# Fitting an antibody to a glutaredoxin surface

Polar side chains give up water when they are buried, so a binder must offer them new partners while also covering any nonpolar surface nearby. That is the problem on this glutaredoxin family protein from Jeotgalibaca porci, where loops bearing lysine and asparagine lie beside helical proline and methionine.

Target: MTPIIYSKNNCGPCNMLKLALREEGIAYEERNISTSEAFLNELMELGYQSVPIVLVDGKVVANGFEPWKVKEAMQHG

Starting antibody Fv: VH: QVQLQQSGAELMKPGASVKISCKATGYTFTDDDMEWVKQRPGHGLEWIGEINPELGVPHYNEKFKGKATFTADKSSNTAYMQLSSLTSEDSAVYYCARSVSSDLIIIDYWGQGTSVTVSS VL: DIKMTQSPSSMYASLGERVTITCKASQDIYGFLNWFQQKPGKSPKTLIYRASYLEDGVPSRFSGSGSGQDYSLTISSLEYEDMGIYYCLQVFETPFTFGSGTKLEIK

Predicted starting complex, target first:
Amino acid sequence: MTPIIYSKNNCGPCNMLKLALREEGIAYEERNISTSEAFLNELMELGYQSVPIVLVDGKVVANGFEPWKVKEAMQHG
Amino acid sequence: QVQLQQSGAELMKPGASVKISCKATGYTFTDDDMEWVKQRPGHGLEWIGEINPELGVPHYNEKFKGKATFTADKSSNTAYMQLSSLTSEDSAVYYCARSVSSDLIIIDYWGQGTSVTVSS
Amino acid sequence: DIKMTQSPSSMYASLGERVTITCKASQDIYGFLNWFQQKPGKSPKTLIYRASYLEDGVPSRFSGSGSGQDYSLTISSLEYEDMGIYYCLQVFETPFTFGSGTKLEIK
């Protein structure tokens, strides 16, 4: 299972989350809402207006800089 | 060469509205965000907010919600800030500035500034 | 909001002197800090990004350092053209917030 990170331009917490996951060897898919209307609409349909937001298996597991929650979800589901 | 050309100085009456333009040349307008900054003598610099020109989605400093409104026109490569219900507190120099879309988050080019003076 | 405490508010220094200006953030900003110089009547000019990287065209006498909450800008040998006001700006989290500025004058 590959985490999906919703991010945007000029987002320090997004950048730190991506760094933390890369340092743990966790591959992820990034969906940048700054330049994709489709990704922005996906985030809004999930009920969020701020980033980062992380999905694992279609479920929101982290809101903000919470890499430990992503790691927990990758271990169990 | 990146350039941000702002509209000229404005002398305004209290209660009026003003719209400041910022025309971008020398880069792809929709690739980067546009920042807006207020400078009053003795009050330093304040970040008003930013807009992503691709989708036209603004983000405001809470302090300026209801005061400032951002728009962007992709066809003319121009960002706009409107200030409403002007008071003497709005007398300032206003800058647009480009922030480079990167992990580094760099504000690298600034407009020349637009002076707004609100008469009493 | 992240508060940036900049010091000193003003200073006098001699040509050739080493000058250090500091900014302290109210929380960790992970090096997401820009430094600007503003000369009288001019718009700000970016000197340093990501706390320590020198912007193109900026003289090598300028350097930035720091981590966590504590950051500094150093001019190794002051030149006459370095007079002006210096600002830090945290860009970690919105609202982005500036330090109050440091006015640098040459005696």
């Amino acid at each position: 299972m590959t985490p999906i990170i919703y991010s945007k331009n000029n987002c320090g917490p997004c950048n730190m989350l991506k760094l933390a996951l890369r340092e743990e060897g966790i591959a992820y898919e990034e969906r940048n809402i700054s330049t994709s209307e489709a990704f922005l609409n996906e985030l809004m349909e999930l009920g969020y207006q701020s980033v980062p937001i992380v999905l694992v298996d279609g479920k929101v597991v982290a809101n903000g800089f919470e890499p430990w929650k992503v790691k927990e979800a990758m271990q169990h589901g | 060469q990146v350039q941000l050309q702002q509209s000229g100085a404005e002398l305004m009456k209290p209660g009026a509205s003003v719209k400041i333009s910022c025309k971008a040349t020398g880069y792809t307008f929709t690739d980067d965000d546009m920042e807006w900054v207020k400078q009053r003598p003795g009050h330093g610099l304040e970040w008003i907010g930013e807009i992503n020109p691709e989708l036209g989605v603004p983000h405001y400093n809470e302090k300026f919600k209801g005061k400032a409104t951002f728009t962007a026109d992709k066809s003319s490569n121009t960002a706009y800030m409107q200030l409403s219900s002007l008071t003497s507190e709005d007398s300032a120099v206003y800058y647009c500035a480009r922030s480079v879309s990167s992990d580094l988050i760099i504000i690298d080019y600034w407009g020349q500034g637009t002076s707004v003076t609100v008469s009493s | 909001d992240i508060k940036m405490t900049q010091s000193p508010s003003s200073m006098y220094a001699s040509l050739g002197e080493r000058v250090t200006i500091t900014c302290k953030a109210s929380q960790d900003i992970y090096g997401f800090l820009n430094w600007f110089q503003q000369k009288p009547g001019k718009s700000p000019k970016t000197l340093i990004y990501r706390a320590s990287y020198l912007e193109d065209g900026v003289p090598s006498r300028f350097s930035g350092s720091g981590s966590g909450q504590d950051y500094s800008l150093t001019i190794s040998s002051l030149e006459y053209e370095d007079m002006g006001i210096y600002y830090c700006l945290q860009v970690f989290e919105t609202p982005f917030t500036f330090g109050s500025g440091t006015k640098l004058e040459i005696k």

Every structure and outcome here comes from computation, and no affinity has been measured. Numbering is sequential along each chain. Binder residues are marked VH or VL, and unmarked residues belong to the target. Each design is compared with the parent sequence, the best so far.

## 1. Is the VH S101Y, VL Y30R variant predicted to be a stronger binder?

No, far weaker. In the parent sequence, VH S101 in CDR-H3 hydrogen-bonds to N9, and VL Y30 in CDR-L1 rests on M16. The variant has no reliable pose. Tyrosine may crowd the serine's space and arginine may suit methionine poorly, but the effects are not separated.

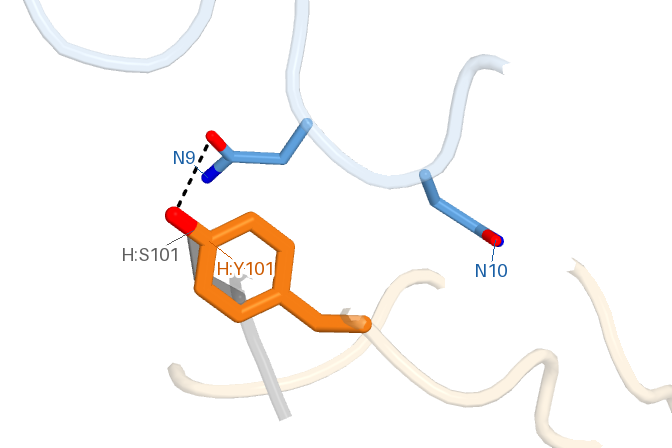
VH S101Y near N9 and N10, with the old side chain gray, the new one orange and target residues blue. Each close-up shows one of several predicted models, with close polar atoms joined by dashes; the text follows the consensus of the predictions, so the two can differ.

## 2. What is the call on VL Y30W with VL F32T: keep, cut or indifferent?

Cut; predicted binding worsens sharply. The original CDR-L1 rings both cover M16, and VL F32 also meets G12. Enlarging one and removing the other leaves the pose uncertain, perhaps because the pair no longer matches this nonpolar patch.

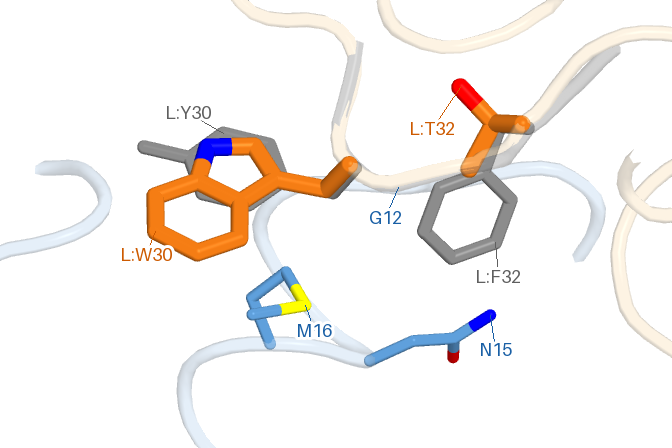
VL F32T and Y30W near G12, N15 and M16, overlaid on the parent pose.

## 3. Is the VH N52D, VH I105Y variant expected to bind more tightly than the parent sequence?

No; binding is much weaker in the model. VH N52 in CDR-H2 lies against S34, and VH I105 in CDR-H3 against N10 and C11. No convincing complex emerges after mutation. Either the new charge or the bulky ring could be responsible.

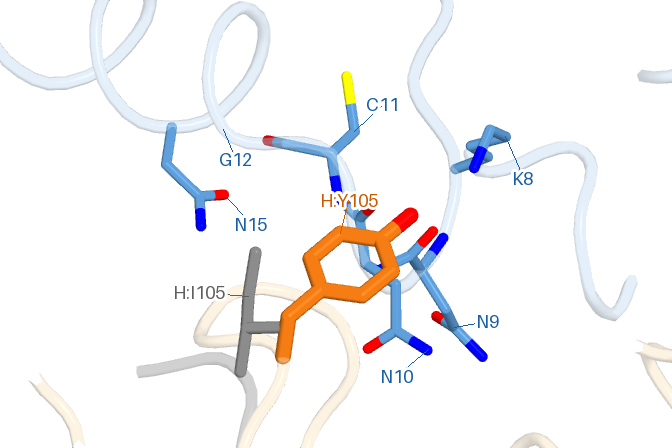
VH I105Y near N10, C11 and their neighbors, overlaid on the parent pose.

## 4. Does VL Y30R alone make a stronger predicted binder?

No, a far weaker one, again without a dependable pose. This mutation is therefore enough to account for design 1, leaving VH S101Y unjudged. A flexible, charged arginine probably cannot replace the flat face that tyrosine offers M16.

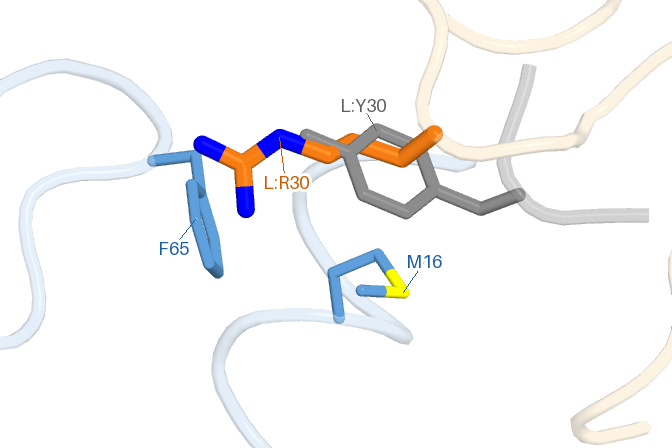
VL Y30R near M16 and F65.

## 5. Should VH L55D with VH S99K be kept or cut?

Cut; modelled binding worsens. VH L55 in CDR-H2 touches S36 and E37, while VH S99 in CDR-H3 hydrogen-bonds to N10. The variant cannot be placed with confidence. Aspartate may repel E37, and lysine may be too long to replace serine.

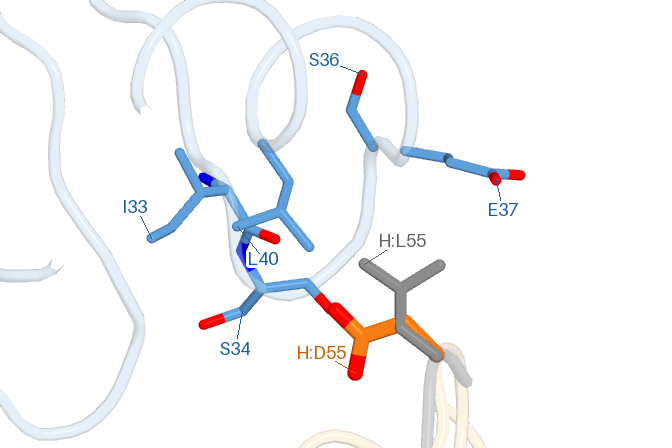
VH L55D near S34, S36 and E37, overlaid on the parent pose.

## 6. Does the VL F92Y variant bind the target more tightly in the model?

Yes, it is predicted to bind more tightly and becomes the parent sequence. Either ring at this CDR-L3 position lies over G12 and P13, with a backbone-to-backbone hydrogen bond to G12. These unchanged contacts do not explain why the hydroxyl helps.

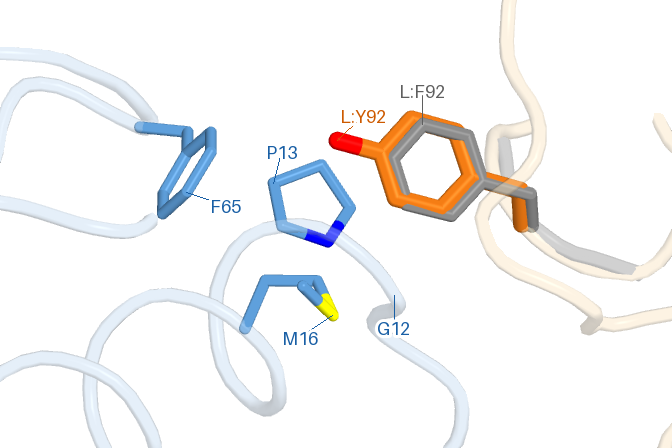
VL F92Y near G12, P13, M16 and F65.

## 7. Is the VL Y30G, VL Y92E variant a stronger binder by prediction?

No, it is much weaker. VL Y30 covers M16 and now F65, and VL Y92 covers G12 and P13. Without these rings the pose is unresolved. Glycine has no side chain and glutamate is charged, so the nonpolar patch probably loses much of its cover.

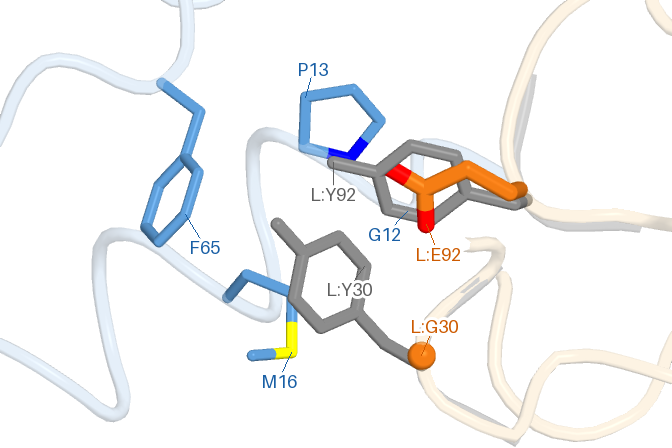
VL Y92E and Y30G near G12, P13, M16 and F65, overlaid on the parent pose.

## 8. Keep or cut VH E50F with VH D103E?

Cut; computed binding falls steeply, with no trustworthy pose. VH E50 in CDR-H2 forms a salt bridge with K8 and a hydrogen bond to N10, and phenylalanine's side chain can do neither. That seems the likelier cause, though lengthening VH D103 could disturb its backbone hydrogen bond to N15.

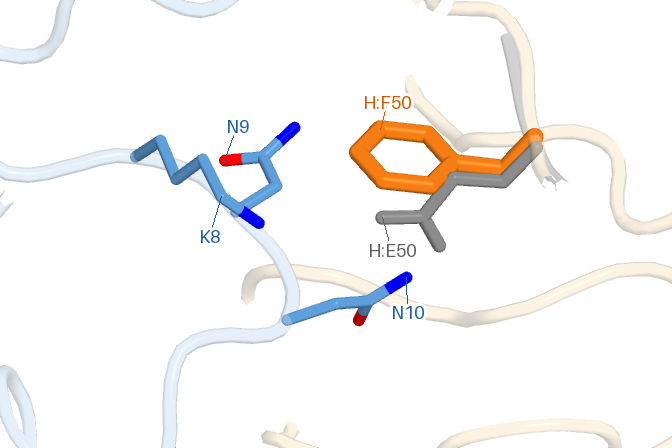
VH E50F near K8, N9 and N10, overlaid on the parent pose.

## 9. Is tighter binding expected from VH H59Y with VL F32Y?

Yes, predicted binding is tighter, and both mutations carry forward. VH Y59 in CDR-H2 leans on K8 as histidine did. VL Y32 retains the contacts with G12 and M16 and adds a hydrogen bond to N15. That bond is a plausible source of the gain, although neither mutation is tested alone.

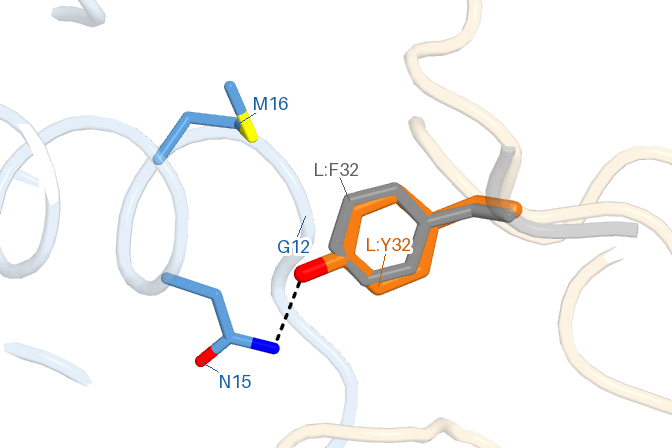
VL F32Y near G12, N15 and M16.

## 10. Do VL Y32R and VL Y92F yield a stronger modelled binder?

No, a far weaker one. VL R32 loses steady hold of G12, N15 and M16, while VL F92 keeps its contacts and adds M16. Elsewhere, new contacts appear, but VH L55 leaves S34 and E37, and VH D103 loses its bond to N15. Losing the VL Y32 ring probably matters, though undoing design 6 may contribute.

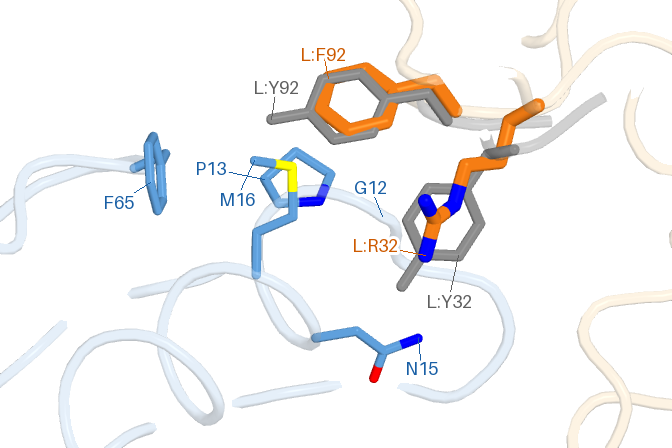
VL Y92F and Y32R near G12, P13, N15 and M16.

## 11. What is the verdict on VH S99Y with VL F96N?

Cut; predicted binding worsens. VH Y99 still hydrogen-bonds to N10, and VL N96 in CDR-L3 bonds to it where phenylalanine only grazed it. However, VH D33 and VH E35 lose their bonds to N10, and VH E50 its salt bridge with K8. The established network seems worth more than its replacements, even with a new salt bridge from VH D103 to R22.

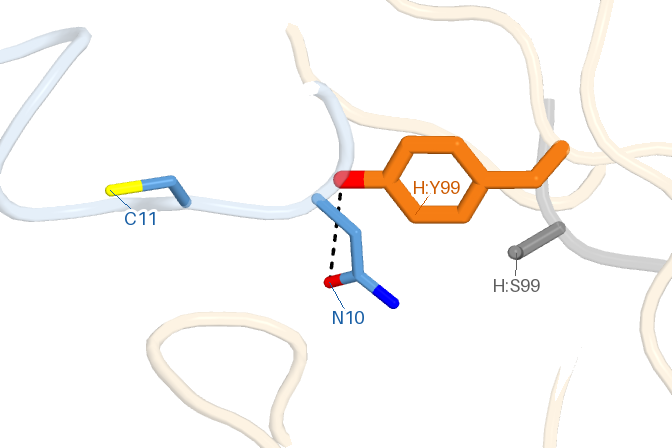
VH S99Y near N10 and C11.

## 12. Against the parent sequence, is the VH D33E, VL F96Y variant predicted to bind more tightly?

Yes, and it becomes the new parent. VH E33 in CDR-H1 keeps the hydrogen bond to N9 and nestles against it, but gives up the bond to N10. VL Y96 now hydrogen-bonds to the backbone of N10. Extra reach may help at either position, so the credit stays with the pair.

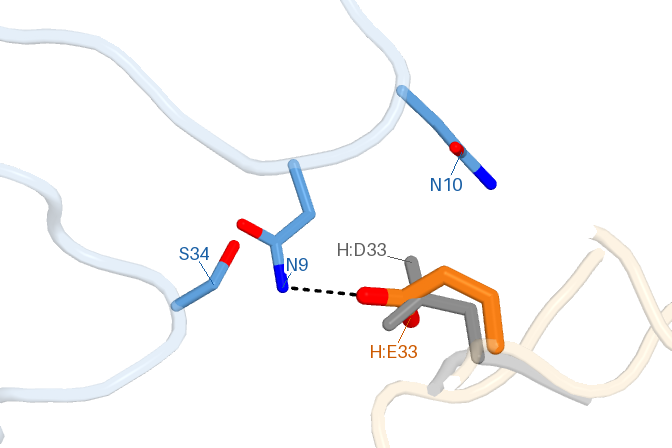
VH D33E near N9, N10 and S34.

## 13. Is the VH I105L, VL Y32H variant computed to be a stronger binder?

No, it is weaker. VH L105 still meets N10 but loses C11, suggesting that the position of the branch matters. VL H32 stays on G12 and M16 but loses the bond to N15, perhaps for lack of reach. Either loss could explain the decline.

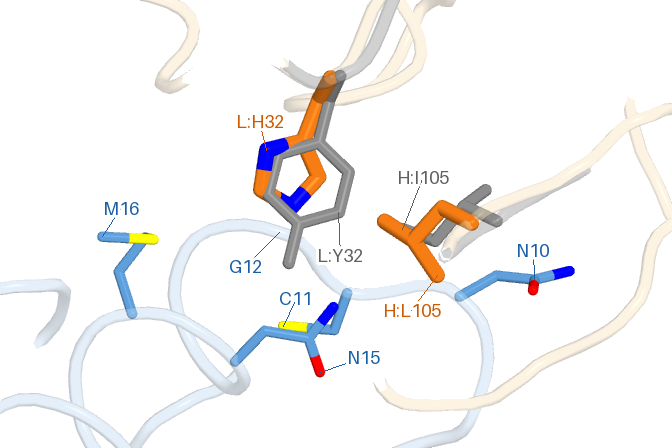
VL Y32H and VH I105L near N10, C11, G12, N15 and M16.

## 14. Is VH E35G one to keep or cut?

Cut; expected binding worsens. Glycine removes this CDR-H1 residue's hydrogen bond to N10, and VH E50 loses its own bond to N10 too. The single mutation suggests that VH E35 both engages the asparagine and helps organize the network around it.

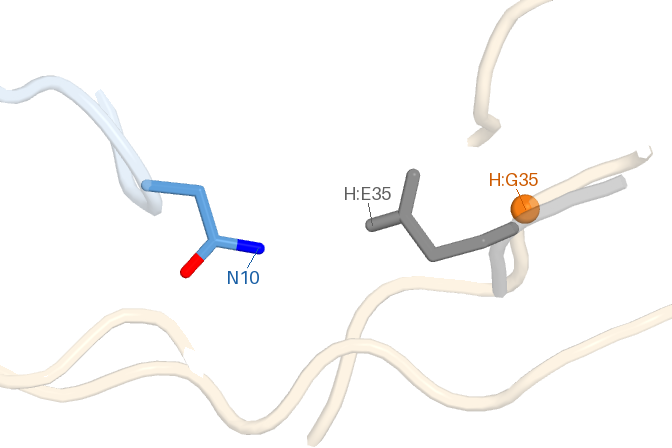
VH E35G near N10.

## 15. Does the VH N52S, VL Y30T variant hold the target more tightly in the model?

No; predicted binding is weaker. VH N52 only brushes N9 and S34, and serine keeps just the light touch on S34. VL T30 meets M16 but no longer reaches F65. That lost aromatic contact seems the likelier cost, though it is not isolated.

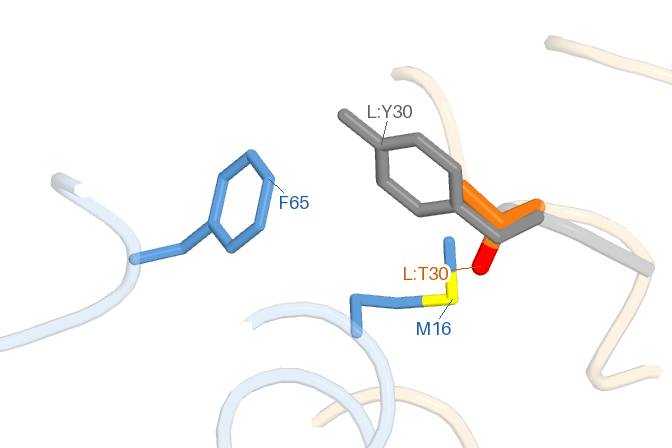
VL Y30T near M16 and F65.

## 16. Do VH E54I and VH L104T make a stronger predicted binder?

Yes, stronger, and both are kept. VH I54 in CDR-H2 skims S34 and T35, where glutamate had no lasting contact, while VH L55 loses T35. Position 104 in CDR-H3 has no stable contact before or after. These small changes do not clearly explain the gain.

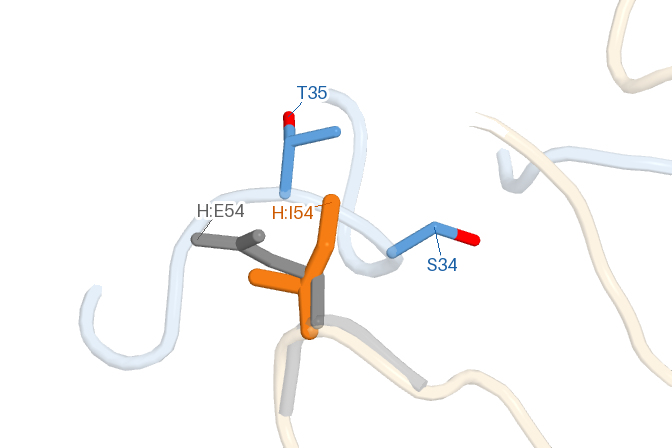
VH E54I near S34 and T35.

## 17. What is the call on VH Y59R with VL Y92H?

Cut; modelled binding worsens greatly, and no credible pose remains. Arginine brings positive charge to a position that rests against K8, which may repel it. Histidine offers G12 and P13 a smaller, more polar ring than tyrosine. Either could be at fault.

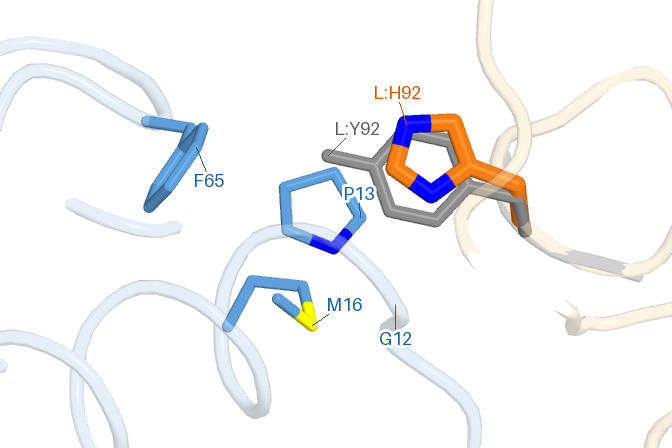
VL Y92H near G12, P13, M16 and F65, overlaid on the parent pose.

## What does this target want from a binder?

Design 16 is the best overall, with a confidently modelled interface and far better predicted binding than the start. It carries VH D33E, E54I, H59Y and L104T, and VL F32Y, F92Y and F96Y.

Final sequence: VH: QVQLQQSGAELMKPGASVKISCKATGYTFTDDEMEWVKQRPGHGLEWIGEINPILGVPYYNEKFKGKATFTADKSSNTAYMQLSSLTSEDSAVYYCARSVSSDTIIIDYWGQGTSVTVSS VL: DIKMTQSPSSMYASLGERVTITCKASQDIYGYLNWFQQKPGKSPKTLIYRASYLEDGVPSRFSGSGSGQDYSLTISSLEYEDMGIYYCLQVYETPYTFGSGTKLEIK

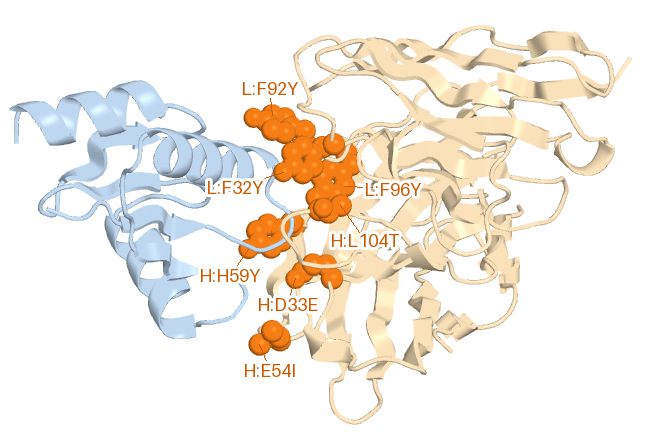
The final complex, with the target pale blue, the binder pale orange and side chains that differ from the start as orange spheres.

Around the K8–N10 loop, the predictions favor a polar network. VH E33 bonds to N9, VH E35, E50 and S99 bond to N10, and VL Y96 reaches its backbone. K8 pairs with acidic VH E50 and lies against aromatic VH Y59. Nearby, branched nonpolar side chains fit: VH I105 at C11 and VH L55 at S34, S36 and E37.

Over the helical patch, the predictions favor tyrosines: VL Y30 on M16 and F65, VL Y32 on G12 and M16 with a bond to N15, and VL Y92 on G12 and P13.

They disfavor designs that shrink these rings or replace them with charged residues, remove the glutamates around N10, enlarge VH S99, or put like charges beside K8 or E37. Only VL Y30R and VH E35G are shown to be harmful alone; the other warnings rest on paired mutations.